Editing an antibody against arsenate reductase

The target is arsenate reductase from Actinomycetes: MSERPSVLFVCVHNAGRSQMAAAFLAHLSGGRVDVRSAGSEPADQVNPAAVAAMAELGIDITAEKPKVLTDQAVIASDVVITMGCGDTCPFYPGKRYEDWVLDDPAGRGVDAVRPIRDEIRRRVESLVAELLPATAG

The starting antibody Fv, numbered sequentially along each chain: VH: QVQLKESGPGLVAPSQSLSITCTVSGFSLTKSQVHWVRQPPGKGLEWLGIIQNRDRKFYDSALMSRLSISKDNSKSQVFLKMNSLQSTDTAMYYCASRSPLGPYKLDYWGQGTLVTVSA VL: DVLMTQTPLSLPVSLGDQASISCRSSQILPDDDEVLLLEWYLQKPGQSPKLLIYKNSFRASGVPDRFSGSGSGTDFTLKISGVEAEDLGVYYCFQPAEYTATFGGGTQLEIK

Modelled complex:
Amino acid sequence: MSERPSVLFVCVHNAGRSQMAAAFLAHLSGGRVDVRSAGSEPADQVNPAAVAAMAELGIDITAEKPKVLTDQAVIASDVVITMGCGDTCPFYPGKRYEDWVLDDPAGRGVDAVRPIRDEIRRRVESLVAELLPATAG
Amino acid sequence: QVQLKESGPGLVAPSQSLSITCTVSGFSLTKSQVHWVRQPPGKGLEWLGIIQNRDRKFYDSALMSRLSISKDNSKSQVFLKMNSLQSTDTAMYYCASRSPLGPYKLDYWGQGTLVTVSA
Amino acid sequence: DVLMTQTPLSLPVSLGDQASISCRSSQILPDDDEVLLLEWYLQKPGQSPKLLIYKNSFRASGVPDRFSGSGSGTDFTLKISGVEAEDLGVYYCFQPAEYTATFGGGTQLEIK
Repeated sequence: MSERPSVLFVCVHNAGRSQMAAAFLAHLSGGRVDVRSAGSEPADQVNPAAVAAMAELGIDITAEKPKVLTDQAVIASDVVITMGCGDTCPFYPGKRYEDWVLDDPAGRGVDAVRPIRDEIRRRVESLVAELLPATAG
Repeated sequence: QVQLKESGPGLVAPSQSLSITCTVSGFSLTKSQVHWVRQPPGKGLEWLGIIQNRDRKFYDSALMSRLSISKDNSKSQVFLKMNSLQSTDTAMYYCASRSPLGPYKLDYWGQGTLVTVSA
Repeated sequence: DVLMTQTPLSLPVSLGDQASISCRSSQILPDDDEVLLLEWYLQKPGQSPKLLIYKNSFRASGVPDRFSGSGSGTDFTLKISGVEAEDLGVYYCFQPAEYTATFGGGTQLEIK
């Protein structure tokens, strides 16, 4: 069986940005990408405004729990995308690292979260195209 | 297509500085990382360091006091500088990158540039 | 830093033989049950190195089935079934570690 691409999204709390990004990637890749998310200082729960914003698009993240970033999650991932967690993410040479500069949804209502969600969707769509290009013939 | 090409000074005197340029084509340095590797004549490969797509840099611990890696994204160039050269720094110098297209797993190496440190 | 020790330093073979190249790390390598970050490279005479194996056991694009990697902990092996003339050169193991990376010392594969 061919190895699947794997992506780790990391933000500070694992409650907004990384949760929305992970859900988009799982959804848009049709399960063809192994997806993880984590936080450097995880919150107690997923941001309710992020839950509501994703539900508007038919994507349910209510079962997700914020979780702490581990070395194992980084080692397991081909691509590591940081979303405001600074230098706390372990670095292993040869892995693809990206930093996505995105507004922080913490403490904000659904109306303020929607543009953040939409920008994340756009970036994840581009990432899917890079990781899963159409095969010739 | 991805290509890397090293350009260096050839012959350098001891105690001087080495500067090598790696020119990359076929993808953006803002989405990739570049390794520097050297190979002394008749010996094995030695990893020197790496520059990531957002200018984070890491070096071999034994050489880090003498090494500097930088880049210019707009020119698609990565630079290696090494100070206080000794004859033991004579080597073929390579730059290398990993495909940004995921885990299926092309690597790209330049052809290398020989640098000889001789009085 | 992690040290990577390869044996043998030189491996003479006849064409068609099986070859086995060992790489030992000074520390247990970082591992998830699914991922181990060890790589193998071949450098043919006069050429730049080329990736053969990544994540310990997966062949890079275009690498023939006769190449296989295995191992865990501190002991890793590259096997070549039915050595061909194009396989001659120097083989290196390579270990990404946290913040740094290390090549093994190399194993020369050559004709008896």

Nothing here is measured in a lab: every structure and every outcome is a computed prediction.

Round 1. The edits are heavy-chain G102S and Y104L, plus light-chain L37A. Heavy-chain G102 grazes target L131 and Y104 has no steady contact, while light-chain L37, in CDR-L1, nestles against target I75, Y92 and K95. The predicted interface is far worse than that of the starting design, which remains the baseline. No reliable pose emerges. Shrinking the leucine may leave a hydrophobic gap, though the other edits could share the blame.

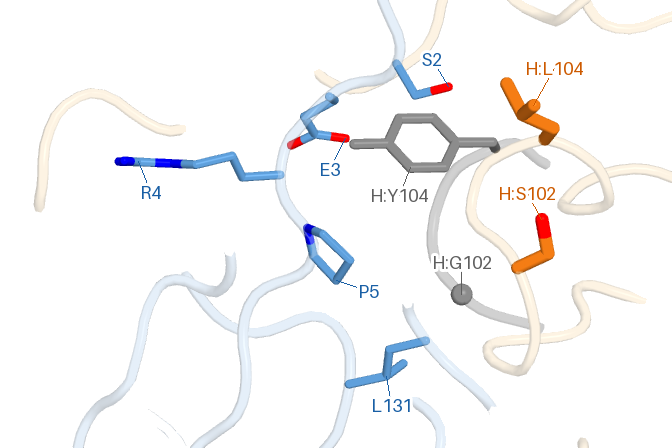
Heavy-chain Y104L and G102S with target E3, P5 and L131; close-ups show old side chains in gray, new ones in orange and target residues in blue. The close-ups each come from a single predicted structure, whose polar contacts are dashed; the text follows the consensus of the predictions, so the two can differ.

Round 2. Heavy-chain R54E, P100S and G102L come together. In CDR-H2, R54 forms a salt bridge with target D99; in CDR-H3, P100 and G102 brush target R96 and L131, respectively. The variant is predicted to associate far less readily than the baseline. Its placement is uncertain, but putting glutamate opposite aspartate plausibly turns attraction into repulsion. Replacing proline and glycine could also reshape CDR-H3.

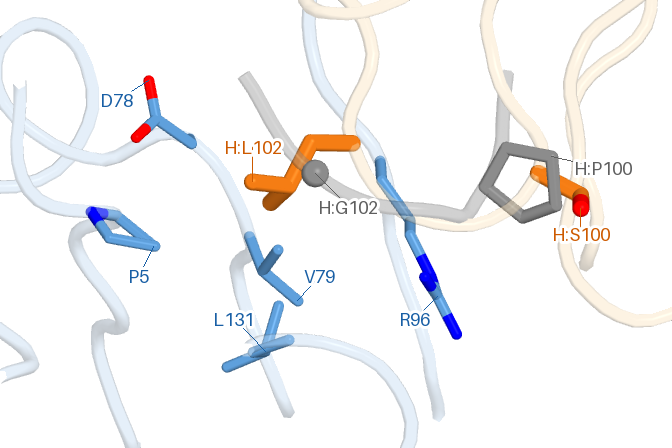
Heavy-chain G102L and P100S with target V79, R96 and L131.

Round 3. The light chain takes D31E, L36Y and A97S. Neither D31 nor L36 holds a steady contact, and A97, in CDR-L3, skims the target's F91–P93 loop. These edits make for a better predicted binder and become the baseline. Light-chain E31 hydrogen-bonds through its backbone to target Q72, while the other two edited positions engage no more than before. Light-chain P30 gains target Y92, and light-chain V35 lets go of target I75 and A76. A resettled CDR-L1 may explain the gain.

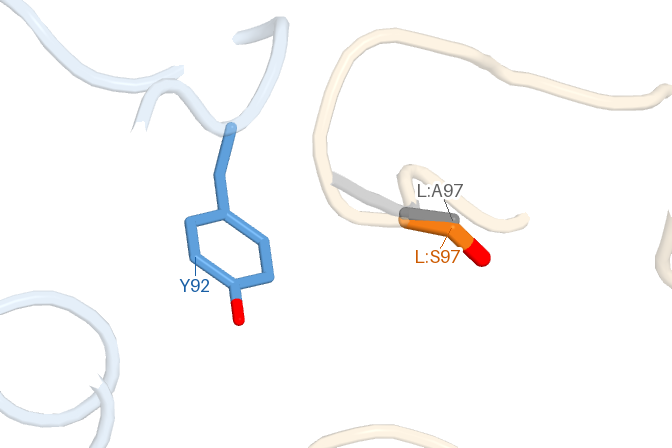
Light-chain A97S beside target Y92.

Round 4. Next are heavy-chain L101N and light-chain S97R and Y99F. Heavy-chain L101 grazes target E130. Light-chain S97 skims the target's F91 loop, and light-chain Y99 rests on F91, sharing a backbone-to-backbone hydrogen bond. With these edits, the binder's hold is expected to loosen sharply, so they are dropped. No dependable pose is found. Phenylalanine should preserve a backbone bond, making the bulky arginine or the lost leucine likelier suspects.

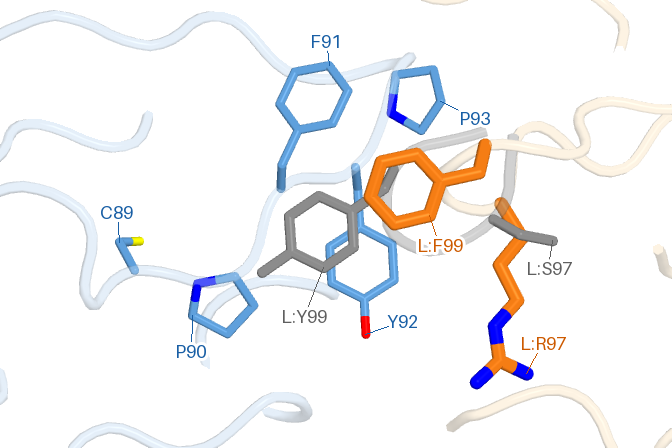
Light-chain Y99F and S97R with target F91, Y92 and P93.

Round 5. The edits are light-chain E31P, D32S and S97F. E31 has its backbone bond to target Q72, D32 hydrogen-bonds to the same residue and leans on target A76, and S97 still skims the F91 loop. The predicted interface is worse, and the baseline stays. Light-chain P31 loses the bond, perhaps because proline has no backbone NH. Light-chain S32 finds the backbone of target Q72 and the side of I75, while light-chain F97 adds bulk without adding grip. Heavy-chain salt bridges also change, with one lost at target D87 and one gained at target E130.

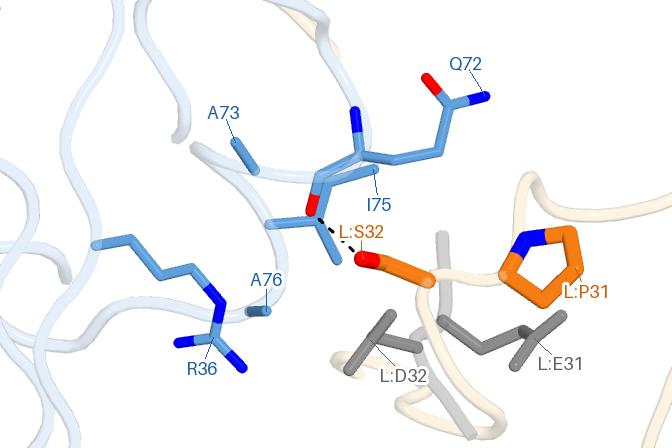
Light-chain D32S and E31P with target Q72, I75 and A76.

Round 6. Heavy-chain R54Q joins light-chain F58Y and Y99L. The arginine pairs with target D87 and D99, the phenylalanine touches target M1, and the tyrosine holds target F91. The variant is predicted to associate far less readily and is set aside. In a shifted pose, heavy-chain Q54 bonds to the backbone of target Y97 and light-chain Y58 meets target E3. Light-chain L99 loses the backbone bond to target F91, and heavy-chain Q33 loses its bond to target K95. Giving up these anchors along with the salt bridges probably outweighs the gains.

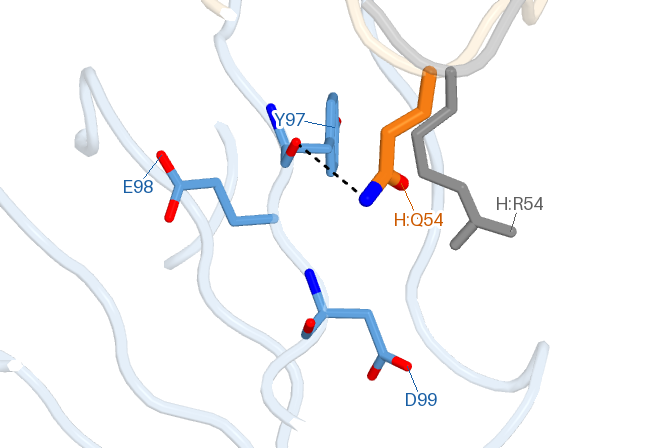
Heavy-chain R54Q with target Y97, E98 and D99, the old binder overlaid on the new pose.

Round 7. Heavy-chain Y104E comes with light-chain L29S and P30K. The tyrosine lies against target D78, the leucine has no steady partner, and the proline touches target I75 and Y92. Together they make for a better predicted binder, the new baseline. None of the new residues holds a steady contact. Instead the pose shifts: heavy-chain L101 settles on target V79 and R96, and light-chain D33 on target Q72. Heavy-chain R54 loses target D87, and heavy-chain N53 loses its bond to target Y97. The benefit seems indirect, perhaps from better seating of the leucine.

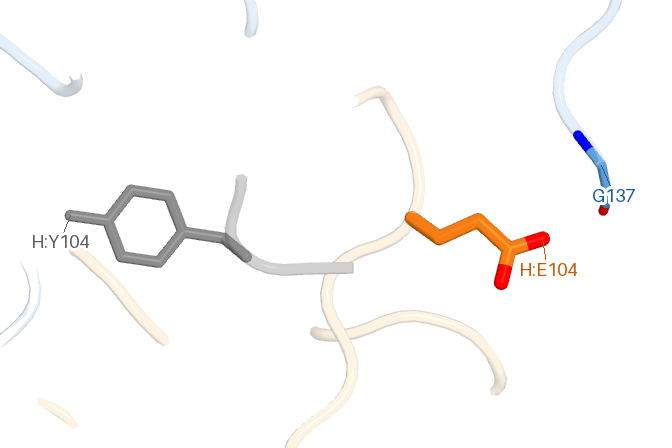
Heavy-chain Y104E with target G137, the old binder overlaid on the new pose.

Round 8. The edits are heavy-chain I50D and light-chain F58N and Y99D. The isoleucine presses on target F91 and P93, the phenylalanine on target E3, and the tyrosine on target F91. With these edits, the hold is expected to loosen, so the baseline stands. Light-chain D99 keeps the backbone bond to target F91 but lacks the ring's packing. Heavy-chain D50 and light-chain N58 hardly reach the target, and light-chain Y54 loses its bond to target E3. Charge at heavy-chain position 50 probably suits the nonpolar F91–P93 surface poorly.

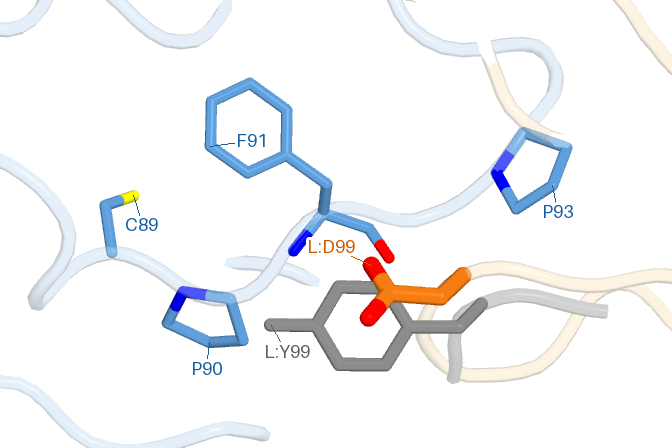
Light-chain Y99D with target P90, F91 and P93.

Round 9. Heavy-chain I50V accompanies light-chain V35I and E98S. The isoleucine touches target F91 and P93, and the valine is back on target I75 and A76. The glutamate lies against target P90 and Y92, near the like-charged target D71. The predicted interface is about equal to the baseline's, and the edits are not kept. Heavy-chain V50 retains only target F91, light-chain I35 keeps both partners, and light-chain S98 retains only target Y92. Relief from repulsion may offset the lost packing.

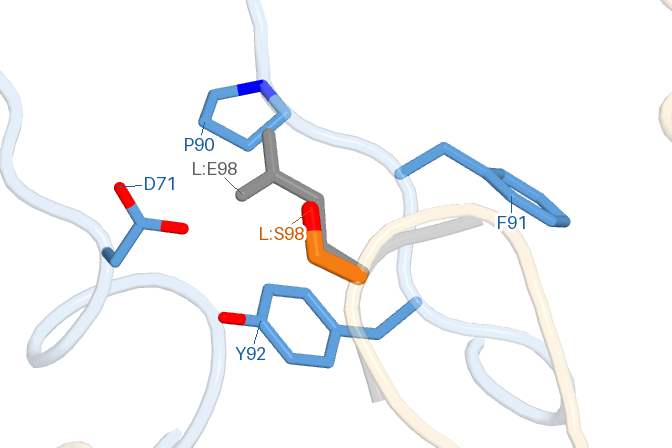
Light-chain E98S with target D71, P90 and Y92.

Round 10. Heavy-chain Q52A is combined with light-chain L37I and S97P. The glutamine rests on target F91, the leucine on target I75, Y92 and K95, and the serine grazes the F91 loop. The variant is predicted to associate far less readily and is discarded. It has no trustworthy pose to explain why. Alanine may uncover target F91, isoleucine branches differently from leucine, and proline could distort CDR-L3.

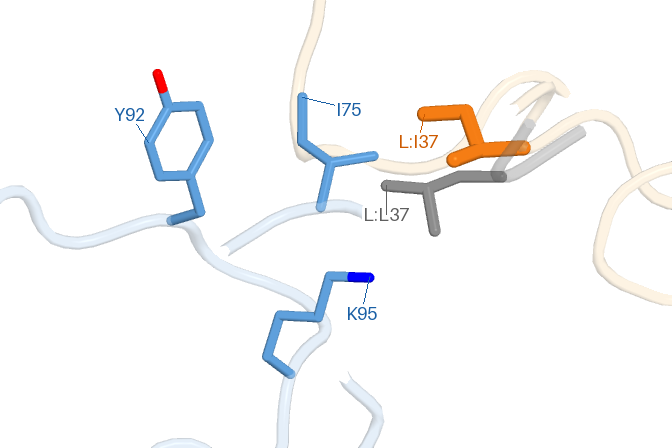
Light-chain L37I with target I75, Y92 and K95.

Round 11. The edits are heavy-chain Q33N and R54Q, with light-chain Y99D. Heavy-chain Q33, in CDR-H1, bonds to the backbone of target G94 and K95, and heavy-chain R54 now only grazes target D99. Light-chain Y99 still holds target F91. The trio makes for a better predicted binder and becomes the baseline. Heavy-chain N33 keeps the bond to target K95, heavy-chain Q54 lies on target E98 and bonds to the D99 backbone, and heavy-chain N53 regains the backbone of target Y97. Light-chain D99 preserves its backbone bond. Neutral amides seem well matched to this stretch of target backbone. R54Q and Y99D each appeared in a losing set earlier, so context matters: here the arginine has no salt bridge left to lose.

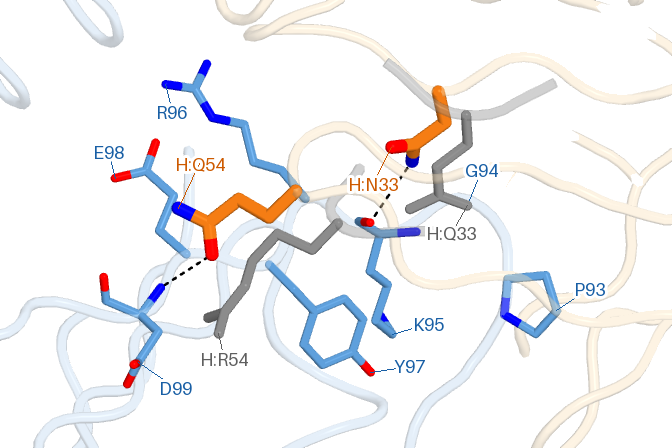
Heavy-chain Q33N and R54Q along target G94 to D99.

Round 12. Heavy-chain P103I joins light-chain V35Y and L37P. The proline touches target P133, the valine target I75 and A76, and the leucine target I75, Y92 and K95. With these edits, the hold is expected to loosen, and the baseline stays. Heavy-chain I103 moves to target P5, and light-chain Y35 adds hydrogen bonds to target R36 and Q72. Light-chain P37, however, keeps only target I75, while light-chain D33 and K55 lose a bond to target Q72 and a salt bridge to target D78, respectively. The new bonds apparently cannot cover those losses.

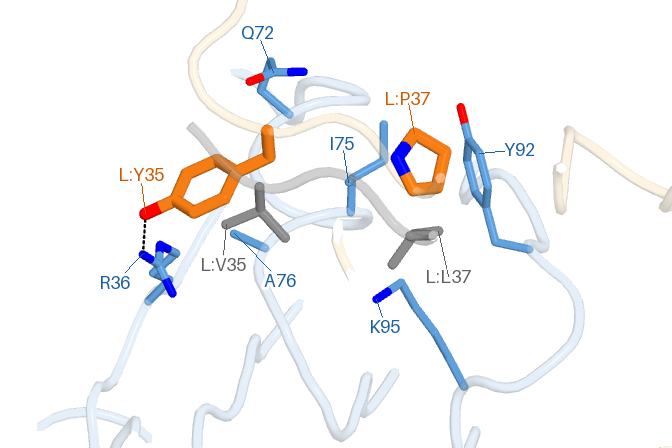
Light-chain V35Y and L37P with target R36, Q72, I75 and Y92.

Round 13. Heavy-chain R56V and F58I come with light-chain K55H. The arginine brushes target F91 and the phenylalanine rests on it, while the lysine, in CDR-L2, bridges target E3 and D78. The predicted interface is far worse, so nothing carries forward. Both new heavy-chain residues contact target F91, but light-chain H55 trades the salt bridges for a hydrogen bond and packing with target E3. Mostly neutral histidine is probably a poor partner for this acidic pair, even though heavy-chain K105 picks up target D78.

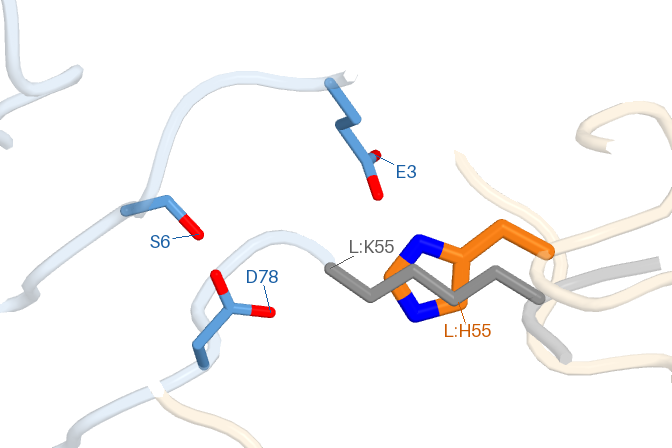
Light-chain K55H with target E3, S6 and D78.

Round 14. The heavy chain takes N33D, N53D and P103D. The asparagines bond to the backbone of target K95 and Y97, respectively, and the proline touches target P133. The variant is predicted to associate far less readily, leaving the baseline in place. No credible pose results. Aspartate cannot donate hydrogen bonds as asparagine does, and the added negative charge may be repelled by target E98 and D99.

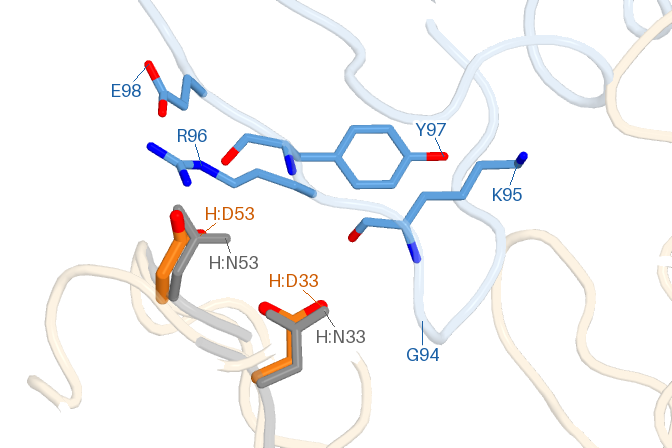
Heavy-chain N53D and N33D with target K95, Y97 and E98, the variant overlaid on the earlier pose.

Round 15. The edits are heavy-chain R56K and P103R, plus light-chain L37P. The arginine grazes target F91, the proline meets target P133, and the leucine spans target I75, Y92 and K95. They make for a worse predicted binder and are dropped. Heavy-chain K56 settles on target F91, but heavy-chain R103 finds no steady partner. As in round 12, light-chain P37 reaches only target I75 and light-chain D33 loses its bond to target Q72. The repetition implicates L37P, although both rounds also replace heavy-chain P103.

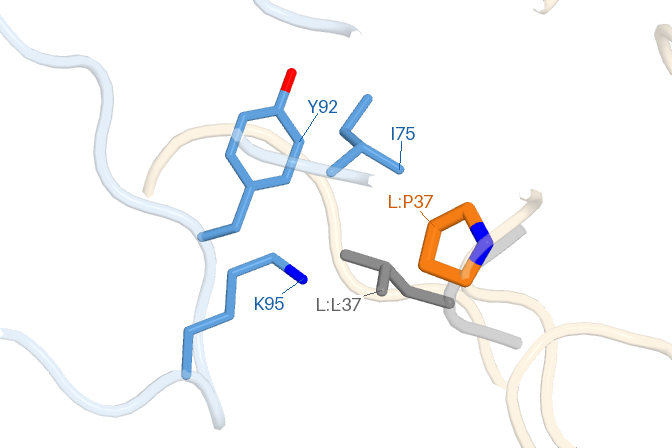
Light-chain L37P with target I75, Y92 and K95.

Round 16. Heavy-chain Q52E and Q54Y accompany light-chain P96S. Heavy-chain Q52 rests on target F91, heavy-chain Q54 engages target E98 and D99, and light-chain P96 skims target Y92 and P93. With these edits, the hold is expected to loosen sharply, so the baseline stands. Yet both heavy-chain positions keep their contacts, and light-chain S96 gains a bond to the backbone of target P93. The contacts do not explain the drop; partly buried charge or a floppier CDR-L3 might.

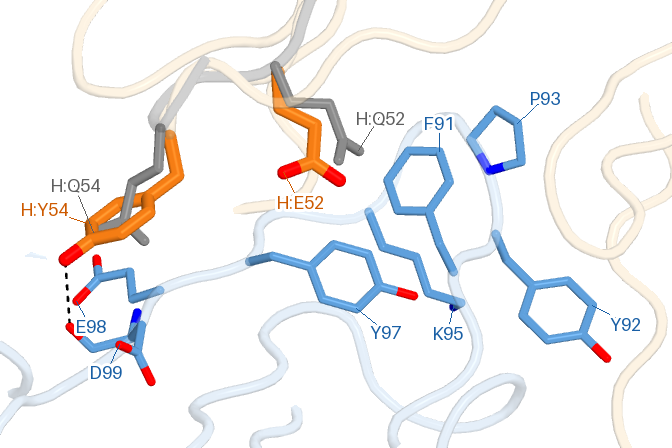
Heavy-chain Q54Y and Q52E with target F91, E98 and D99.

The best design comes from round 11. It carries heavy-chain Q33N, R54Q and Y104E and light-chain L29S, P30K, D31E, L36Y, A97S and Y99D. It is predicted to bind far better than the start, with a confidently modelled interface.

Its sequence: VH: QVQLKESGPGLVAPSQSLSITCTVSGFSLTKSNVHWVRQPPGKGLEWLGIIQNQDRKFYDSALMSRLSISKDNSKSQVFLKMNSLQSTDTAMYYCASRSPLGPEKLDYWGQGTLVTVSA VL: DVLMTQTPLSLPVSLGDQASISCRSSQISKEDDEVYLLEWYLQKPGQSPKLLIYKNSFRASGVPDRFSGSGSGTDFTLKISGVEAEDLGVYYCFQPSEDTATFGGGTQLEIK

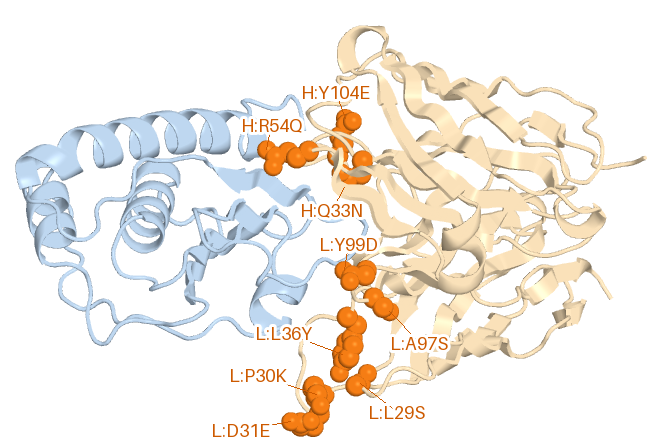
The final complex, with the target in pale blue, the binder in pale orange and side chains that differ from the start as orange spheres.

So what does this target want? Because edits always came in groups, each preference is an inference. The predictions favor neutral amides at heavy-chain 33, 53 and 54, bonding to the backbone of target K95, Y97 and D99. Around target F91 and P93, they favor uncharged packing from heavy-chain I50, Q52 and F58. Light-chain 99 contributes a backbone bond to target F91 and can do without a ring.

They also favor leucine at light-chain 37, against target I75, Y92 and K95, and at heavy-chain 101, against target V79, R96, E130 and L131. Light-chain V35 covers target I75 and A76, beside light-chain D33's bond to target Q72. The acidic target pair E3 and D78 appears to want a positive charge at light-chain 55, supported by light-chain Y54 and F58.

The predictions disfavor acids at heavy-chain 33, 50 and 52 to 54, bulky residues or proline at light-chain 97, and replacing light-chain L37 or heavy-chain G102 or P103. Every set containing such an edit is predicted to bind worse, even when it adds new contacts.